A helical minibinder against a DUF523 domain-containing protein

The binder covers a surface of the DUF523 domain-containing protein where helices, short strands and loops meet, and where glutamates and histidines lie among hydrophobic side chains. The starting design has 80 residues and meets this surface with two helices joined by a loop. All structures and binding outcomes here are computed predictions, and none is an experimental measurement.

Target sequence: MIGISACLGGLICRYDGQQKAVPALKKLVDEGKAIMVCPEVMGGLPTPRPPAEIVGGNGMAVWHGHAKVVTVTGEDVTKAYQEGAVKAYQKLREHKIDTVIMKAKSPSCGVHLIYDGCFTGTLEEGMGVATAYFIQQQMTVLSDEEWLEMRGESNGNRENEPNECTF

Starting binder sequence: NKIRREFILLYIYITKLYVQSMRLSPKYEKELYKAYNKFMKAYRKFFKADDKDLEKYAKKVYKAADEFIKLAEKVEKEAQ

In silico complex, binder last:
């Protein structure tokens, strides 16, 4: 059993109220083989909500006290992001899950890339607050693209595979 | 593709080594973070590369991984 960010499983939990379902991951949820988490909602944040970015580093820097999560309107939401990460981790551990699949470039669930904290749409190397927490807890964090590649479902047309739909 | 799957396993290994090294010696935080991000940048470019370019980018990932592992070994030795 694996964990996934809720938007990959088809639940609307993004800051903008949209979903980014991945059909193969949604199928695992429907079959009871995956558990959804949304750390931002679990931290008490609404859907929709103002966009936020990490200022001063990445998710690791947030946990070390060197960075914070700030909304585009200037509100410091660091505590909500951290509490949500802990609650999401607890839910995953209650089901003995050690692998989680993330996609969003969000300040919570970003994998490999996050926004740079300048609110200009610029991406940089990094990870979100929940991703950093999960990694610190020795969980395996993969992107949806990495997960599909491990299953052998990735080829030259990775996002739309009408003739290679396998698990 | 097989080489991408192998490098996903390398990413998992380097990331766990990063966490372990940070726990051993927080004074190396900046060095570890910089080396890890250099590895992750090379890894991300490799993962997204066209199949024809994979070997070229793989060499860069191995180089960054070797540099990170040497730093992690230094951190471990100093923690003993």
């Amino acid at each position: 059993m694996i964990g996934i960010s809720a938007c990959l499983g088809g639940l609307i939990c993004r800051y903008d109220g949209q979903q980014k379902a991945v059909p193969a991951l949604k199928k695992l949820v429907d079959e009871g083989k995956a558990i959804m988490v949304c750390p931002e909602v679990m931290g008490g944040l609404p859907t929709p909500r103002p966009p936020a970015e990490i200022v001063g580093g990445n998710g690791m820097a947030v946990w070390h006290g060197h960075a914070k999560v700030v909304t585009v309107t200037g509100e410091d939401v660091t505590k909500a992001y951290q509490e949500g990460a802990v609650k999401a981790y607890q839910k995953l551990r209650e089901h003995k899950i050690d692998t989680v699949i993330m996609k969003a470039k969000s300040p919570s669930c970003g994998v490999h890339l996050i926004y740079d904290g300048c609110f200009t749409g610029t991406l940089e190397e990094g990870m979100g607050v929940a991703t950093a927490y999960f990694i610190q807890q020795q969980m395996t964090v993969l992107s949806d693209e990495e997960w599909l590649e491990m299953r052998g479902e990735s080829n030259g047309n990775r996002e739309n595979e009408p003739n290679e739909c396998t698990f | 593709n097989k080489i991408r799957r192998e490098f996903i396993l390398l990413y998992i290994y380097i990331t766990k080594l990063y966490v372990q090294s940070m726990r051993l010696s927080p004074k190396y935080e900046k060095e570890l973070y910089k080396a890890y991000n250099k590895f992750m940048k090379a890894y991300r470019k490799f993962f997204k590369a066209d199949d024809k370019d994979l070997e070229k980018y793989a060499k860069k990932v191995y180089k960054a991984a070797d540099e990170f592992i040497k730093l992690a070994e230094k951190v471990e030795k100093e923690a003993q």

Each trial changes the binder and is compared with the current lead, initially the starting design.

Trial 1 puts arginine in place of Lys2 and Tyr11 and glutamate in place of Pro26, and is predicted to bind better. On the first helix, Arg11 keeps the tyrosine's contact with target His112 and its hydrogen bond to the Val141 backbone, while trading contact with Leu142 for a salt bridge to Glu146. Position 2 makes no steady contact, and Glu26, in the loop, only grazes target His66. The salt bridge is a plausible source of the gain, though it is not tested alone. All three changes are carried forward.

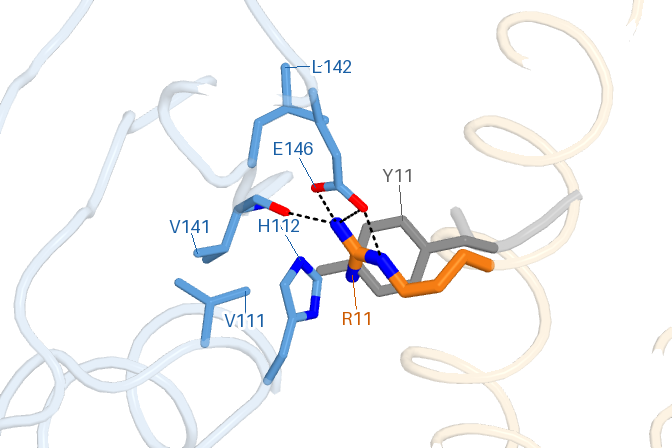
Arginine in place of Tyr11 near target His112, Val141 and Glu146, with the old side chain gray, the new one orange and target residues blue. Throughout, dashed lines are the polar contacts of just the one model drawn; the text follows the consensus of the predictions, so the two can differ.

Trial 2, with lysine in place of Arg4 and glutamine in place of Arg11, scores below the current lead. Lys4 still rests against target Glu149. Gln11 hydrogen-bonds to target Glu146, but lacks the charge for a salt bridge and loses the bond to Val141, which may explain the decline.

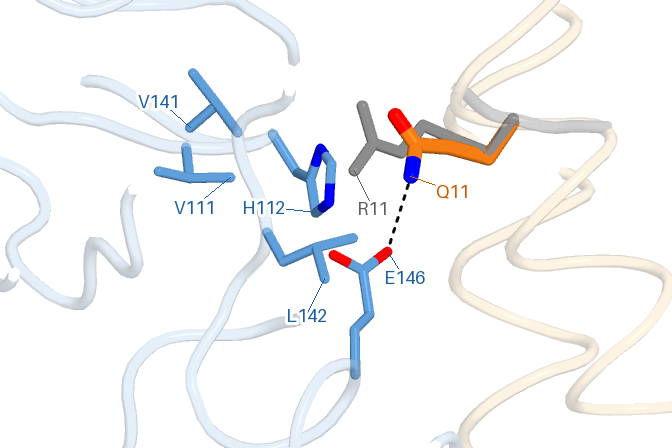
Glutamine in place of Arg11, beside target His112, Val141 and Glu146.

In trial 3, tyrosine in place of both Arg11 and Ile12, with isoleucine in place of Asn37, is strongly disfavored by the calculation. Tyr11 touches only target His112, giving up the links to Val141 and Glu146. Tyr12 gains a hydrogen bond to target Thr140 but loses Leu142, and Ile37, on the second helix, hardly reaches target Glu125. Several losses probably add together.

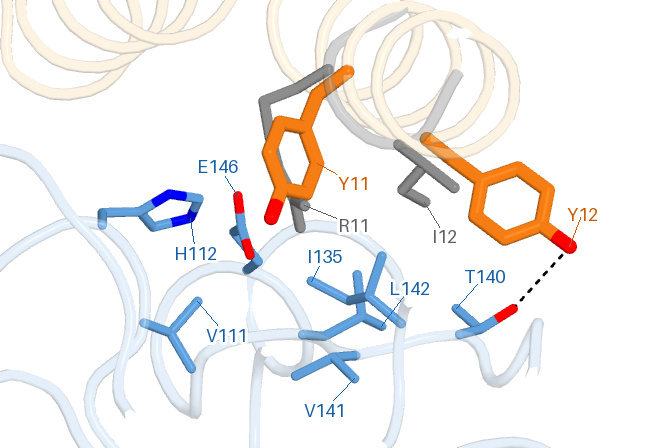
Tyrosine in place of Arg11 and Ile12, with target His112, Thr140, Leu142 and Glu146.

Trial 4 introduces tyrosine in place of Met22, alanine in place of Glu29 and methionine in place of Phe46, and scores level with the current lead. Tyr22 lies against target Met60 and His64, as methionine did. Ala29 cannot keep the hydrogen bond to target His66, but binder Glu26 forms one, perhaps compensating. Position 46 stays off the interface, and the lead is unchanged.

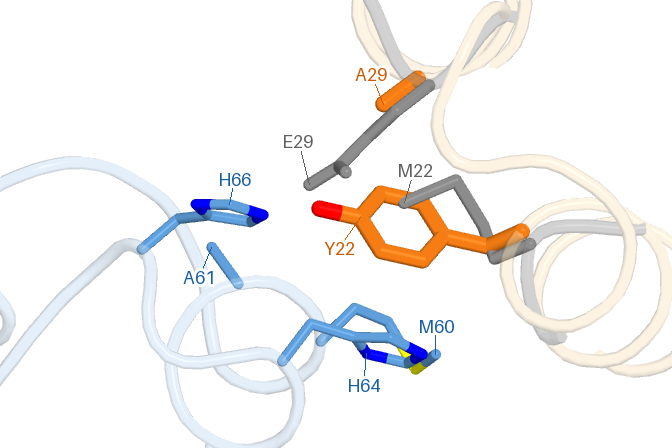
Tyrosine in place of Met22 and alanine in place of Glu29, near target Met60, His64 and His66.

With tryptophan in place of Arg11, histidine in place of Lys16 and methionine in place of Arg23, trial 5 is predicted to bind worse. Trp11 spreads over target Val111, His112, Val141, Leu142 and Glu146, but without arginine's polar bonds. His16 exchanges a hydrogen bond to target Thr140 for one to the Met139 backbone, and Met23 loses the bond to the Gln136 backbone. Broader contact apparently does not make up for the lost polar pairings.

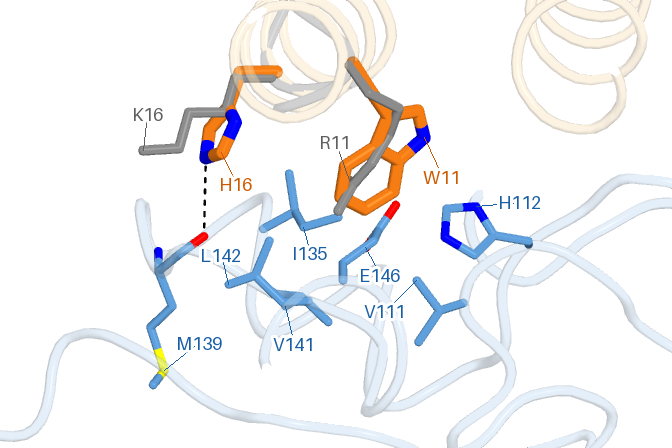
Tryptophan in place of Arg11 and histidine in place of Lys16, with target His112, Ile135, Met139 and Glu146.

The modelled interaction gets weaker in trial 6, which has histidine in place of Asn37 and tyrosine in place of Met40. Both add hydrogen bonds, His37 to target Glu125 and Tyr40 to the target's His112 backbone. However, binder Glu29, Tyr33 and Tyr36 lose their respective contacts with target His66, Asn58 and Met127. The bulkier rings may unsettle the second helix.

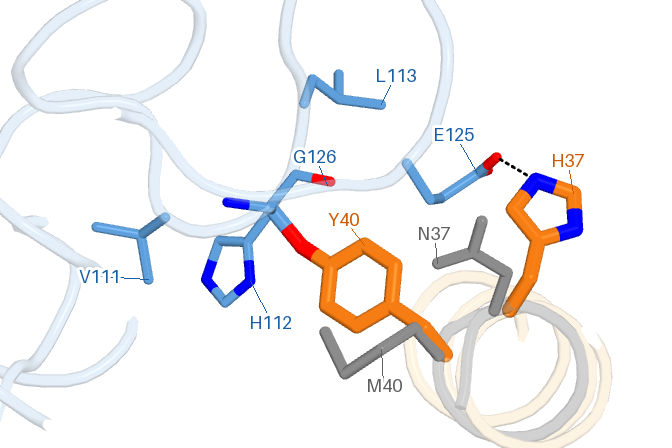
Tyrosine in place of Met40 and histidine in place of Asn37, beside target His112 and Glu125.

Trial 7 places asparagine in place of Ile8 and lysine in place of Phe47, and is far less likely to bind, by the model. In the current lead, Ile8 lies against target Glu146, Glu149 and Met150, and Phe47 against Glu145, Glu146 and Glu149. The variant cannot be positioned reliably, so its contacts are unknown. This acidic helix seems to need nonpolar cover, even where a lysine might look complementary.

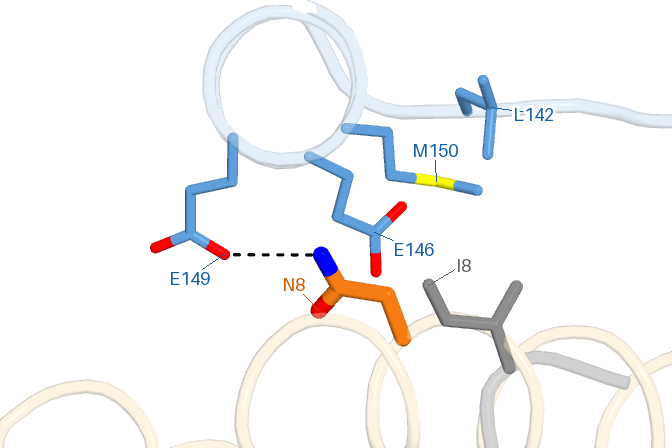
Asparagine in place of Ile8, near target Leu142, Glu146, Glu149 and Met150.

Trial 8 combines arginine in place of Glu6, asparagine in place of Arg23 and serine in place of Asn37, and scores above the current lead. Asn23 hydrogen-bonds to target His64, whereas arginine reached the Gln136 backbone. Ser37 turns a simple contact with target Glu125 into a hydrogen bond, and binder Tyr33 gains one to that residue's backbone. Position 6 has no steady partner. Short polar side chains may fit these sites well, but their separate effects are unresolved. This variant becomes the current lead.

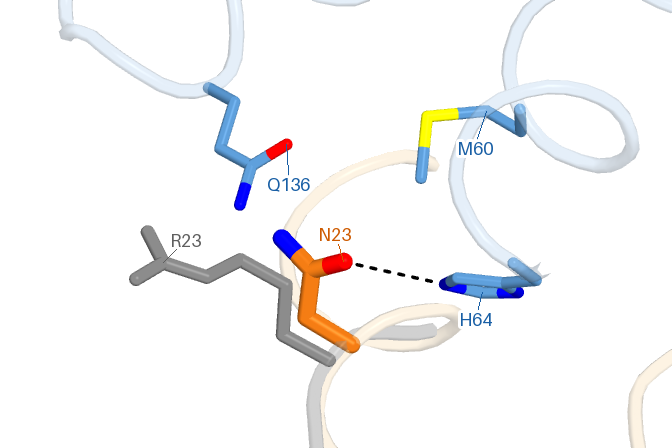
Asparagine in place of Arg23, with target Met60, His64 and Gln136.

Arginine in place of Lys16 and Gln20, together with tyrosine in place of Val19, is disfavored by the calculation in trial 9. Val19 sits among target Met60, Met127, Ile135 and Gln136. Tyrosine adds a hydrogen bond to Gln136 but loses Met127, suggesting a poorer fit to this largely hydrophobic patch. Arg16 keeps the bond to target Thr140 but leaves Ile135, and Arg20 finds no lasting contact.

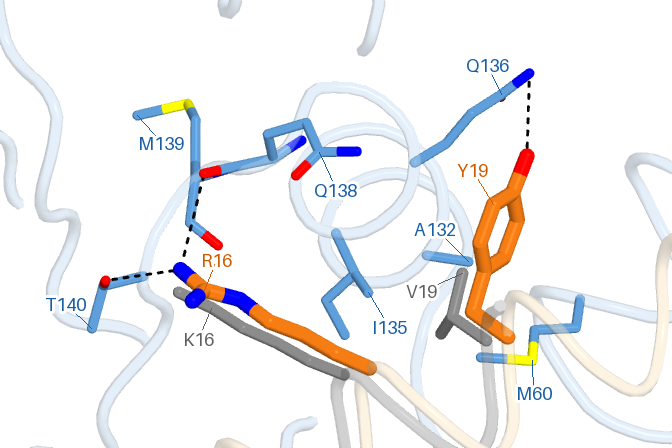
Tyrosine in place of Val19 and arginine in place of Lys16, near target Met60, Ile135, Gln136 and Thr140.

Trial 10 pairs tyrosine in place of Met22 with asparagine in place of Glu29, and the modelled interaction gets stronger. Tyr22 again covers target Met60 and His64, while position 29 goes from marginal contact to none. Nearby, binder Asn23 gains a hydrogen bond to target Gln136, and binder Glu26 one to His66. Since Tyr22 also appeared in the neutral trial 4, any benefit from it seems to depend on its neighbors. Both changes join the current lead.

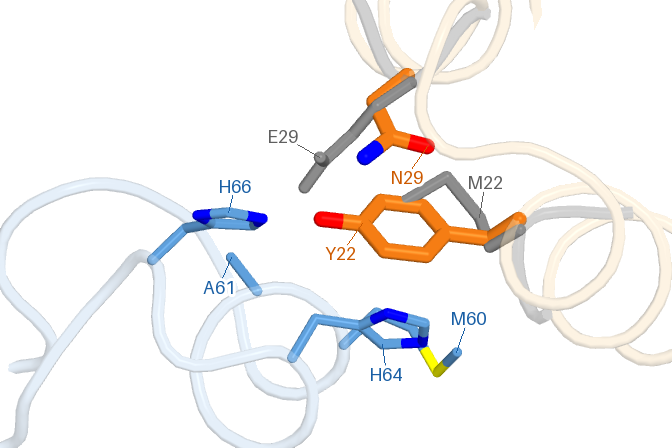
Tyrosine in place of Met22 and asparagine in place of Glu29, beside target Met60, His64 and His66.

Trial 11 uses glutamate in place of Ile8, histidine in place of Arg11 and lysine in place of Arg44, and scores far below the current lead. The model finds no dependable placement for it. Glu8 would bring negative charge close to target Glu146 and Glu149, and His11 is unlikely to preserve the salt bridge to Glu146. Arg44 had touched target Leu113 and paired with Glu125; whether lysine could do so is unknown.

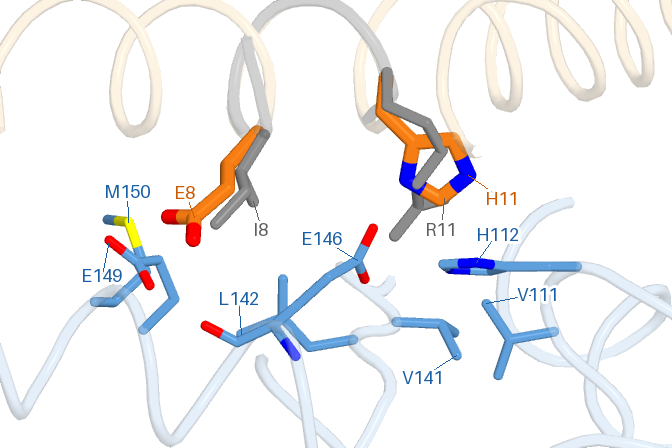
Histidine in place of Arg11 and glutamate in place of Ile8, laid onto the earlier design's pose near target Glu146, Glu149 and Met150.

For trial 12, leucine in place of Arg11, methionine in place of Val19 and tryptophan in place of Glu26 give a design predicted to bind worse. Leu11 touches target His112 but cannot bond to Val141 or Glu146. Met19 reaches target Ala132 while losing Met127 and Gln136. Trp26 still lies against target His66, without glutamate's hydrogen bonds to it and His64. Any of these losses could contribute.

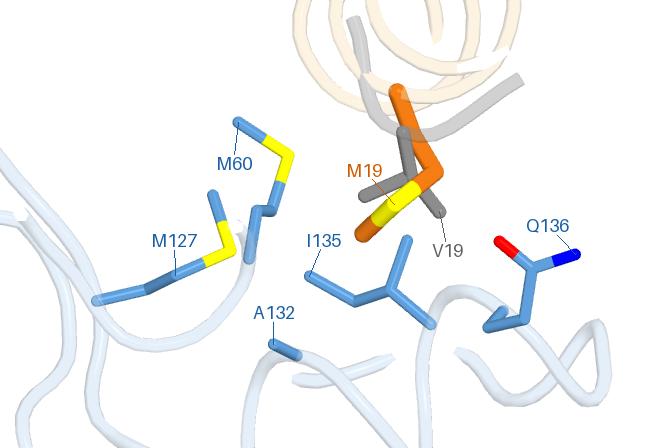
Methionine in place of Val19, among target Met60, Met127, Ala132, Ile135 and Gln136.

Trial 13 has valine in place of Arg5, serine in place of Lys16 and aspartate in place of Glu26, and predicted binding is about the same. Val5 keeps target Met150 but loses the salt bridge to Glu153. The shorter Ser16 only brushes target Ile135, as Asp26 does His64 and His66. Binder Lys48 regains a salt bridge to target Glu145, but the contacts do not fully explain this tolerance. The lead stands.

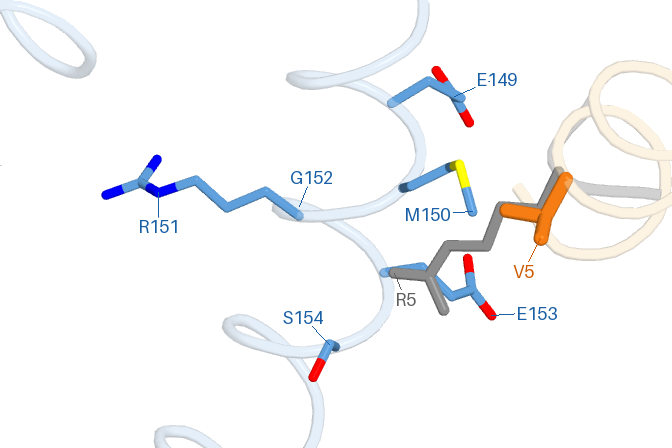
Valine in place of Arg5, near target Glu149, Met150 and Glu153.

Isoleucine in place of Leu9 and glutamine in place of Lys16 leave the modelled interaction essentially unchanged in trial 14. Position 9 loses only a faint contact with target Met150, and Gln16 skims target Ile135, Met139 and Thr140, where lysine rested on Ile135. Both positions appear peripheral, and neither change is kept.

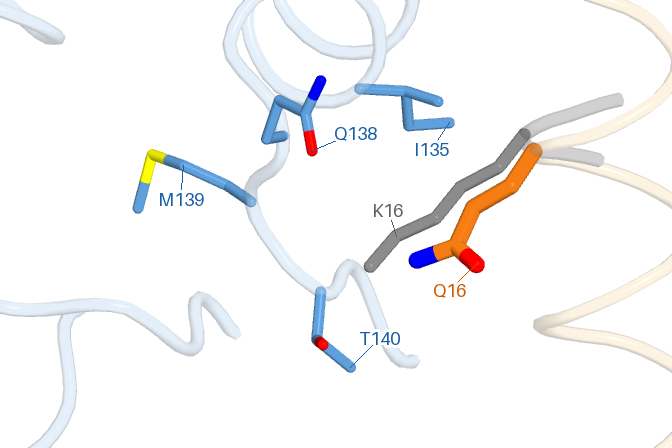
Glutamine in place of Lys16, with target Ile135, Met139 and Thr140.

Trial 15, with methionine in place of Val19 and leucine in place of Tyr22, is predicted to bind much worse. Met19 again gains target Ala132 and loses Gln136, while Leu22 keeps Met60 but leaves His64. Binder Tyr18 and Ser37 lose their hydrogen bonds to target Asn58 and Glu125, and binder Tyr36 loses Met127. The spread of these losses suggests that the pair disturbs how both helices sit.

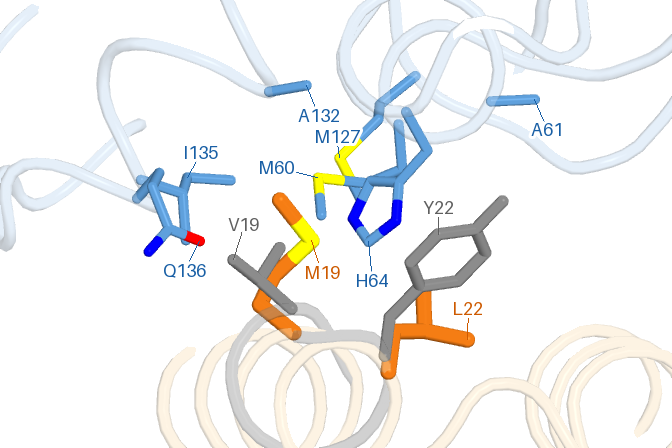
Methionine in place of Val19 and leucine in place of Tyr22, near target Met60, His64, Ala132 and Gln136.

The best design overall is that of trial 10, which also carries the changes from trials 1 and 8. It scores far above the starting design, and its interface is predicted with confidence.

Final binder sequence: NRIRRRFILLRIYITKLYVQSYNLSEKYNKELYKAYSKFMKAYRKFFKADDKDLEKYAKKVYKAADEFIKLAEKVEKEAQ

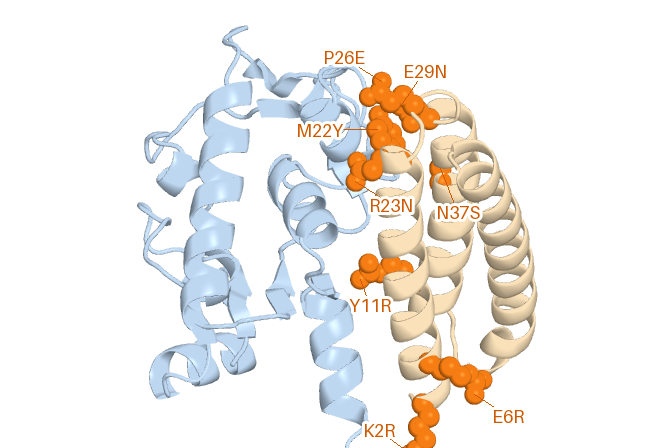
The final complex, with the target pale blue, the binder pale orange and side chains that differ from the start as orange spheres.

Against this target, the predictions favor nonpolar binder side chains, Ile8 and Phe47, over the acidic helix bearing Glu146 and Glu149, with Ile12 against target Leu142. They favor arginine at binder position 11, linking target Glu146 and the Val141 backbone, and a compact valine at 19 among target Met60, Met127 and Ile135. The best-scoring design also sets Tyr22 and the polar Asn23 and Glu26 around target His64 and His66, and Ser37, Met40 and Arg44 around target Glu125. Binder positions 5, 9 and 16 appear more forgiving. The calculation disfavors designs with polar residues at 8 and 47, replacements for Arg11, larger side chains at 19, leucine at 22, or rings at 12, 37 and 40. Because every change is tested alongside others, these preferences are inferences from combinations.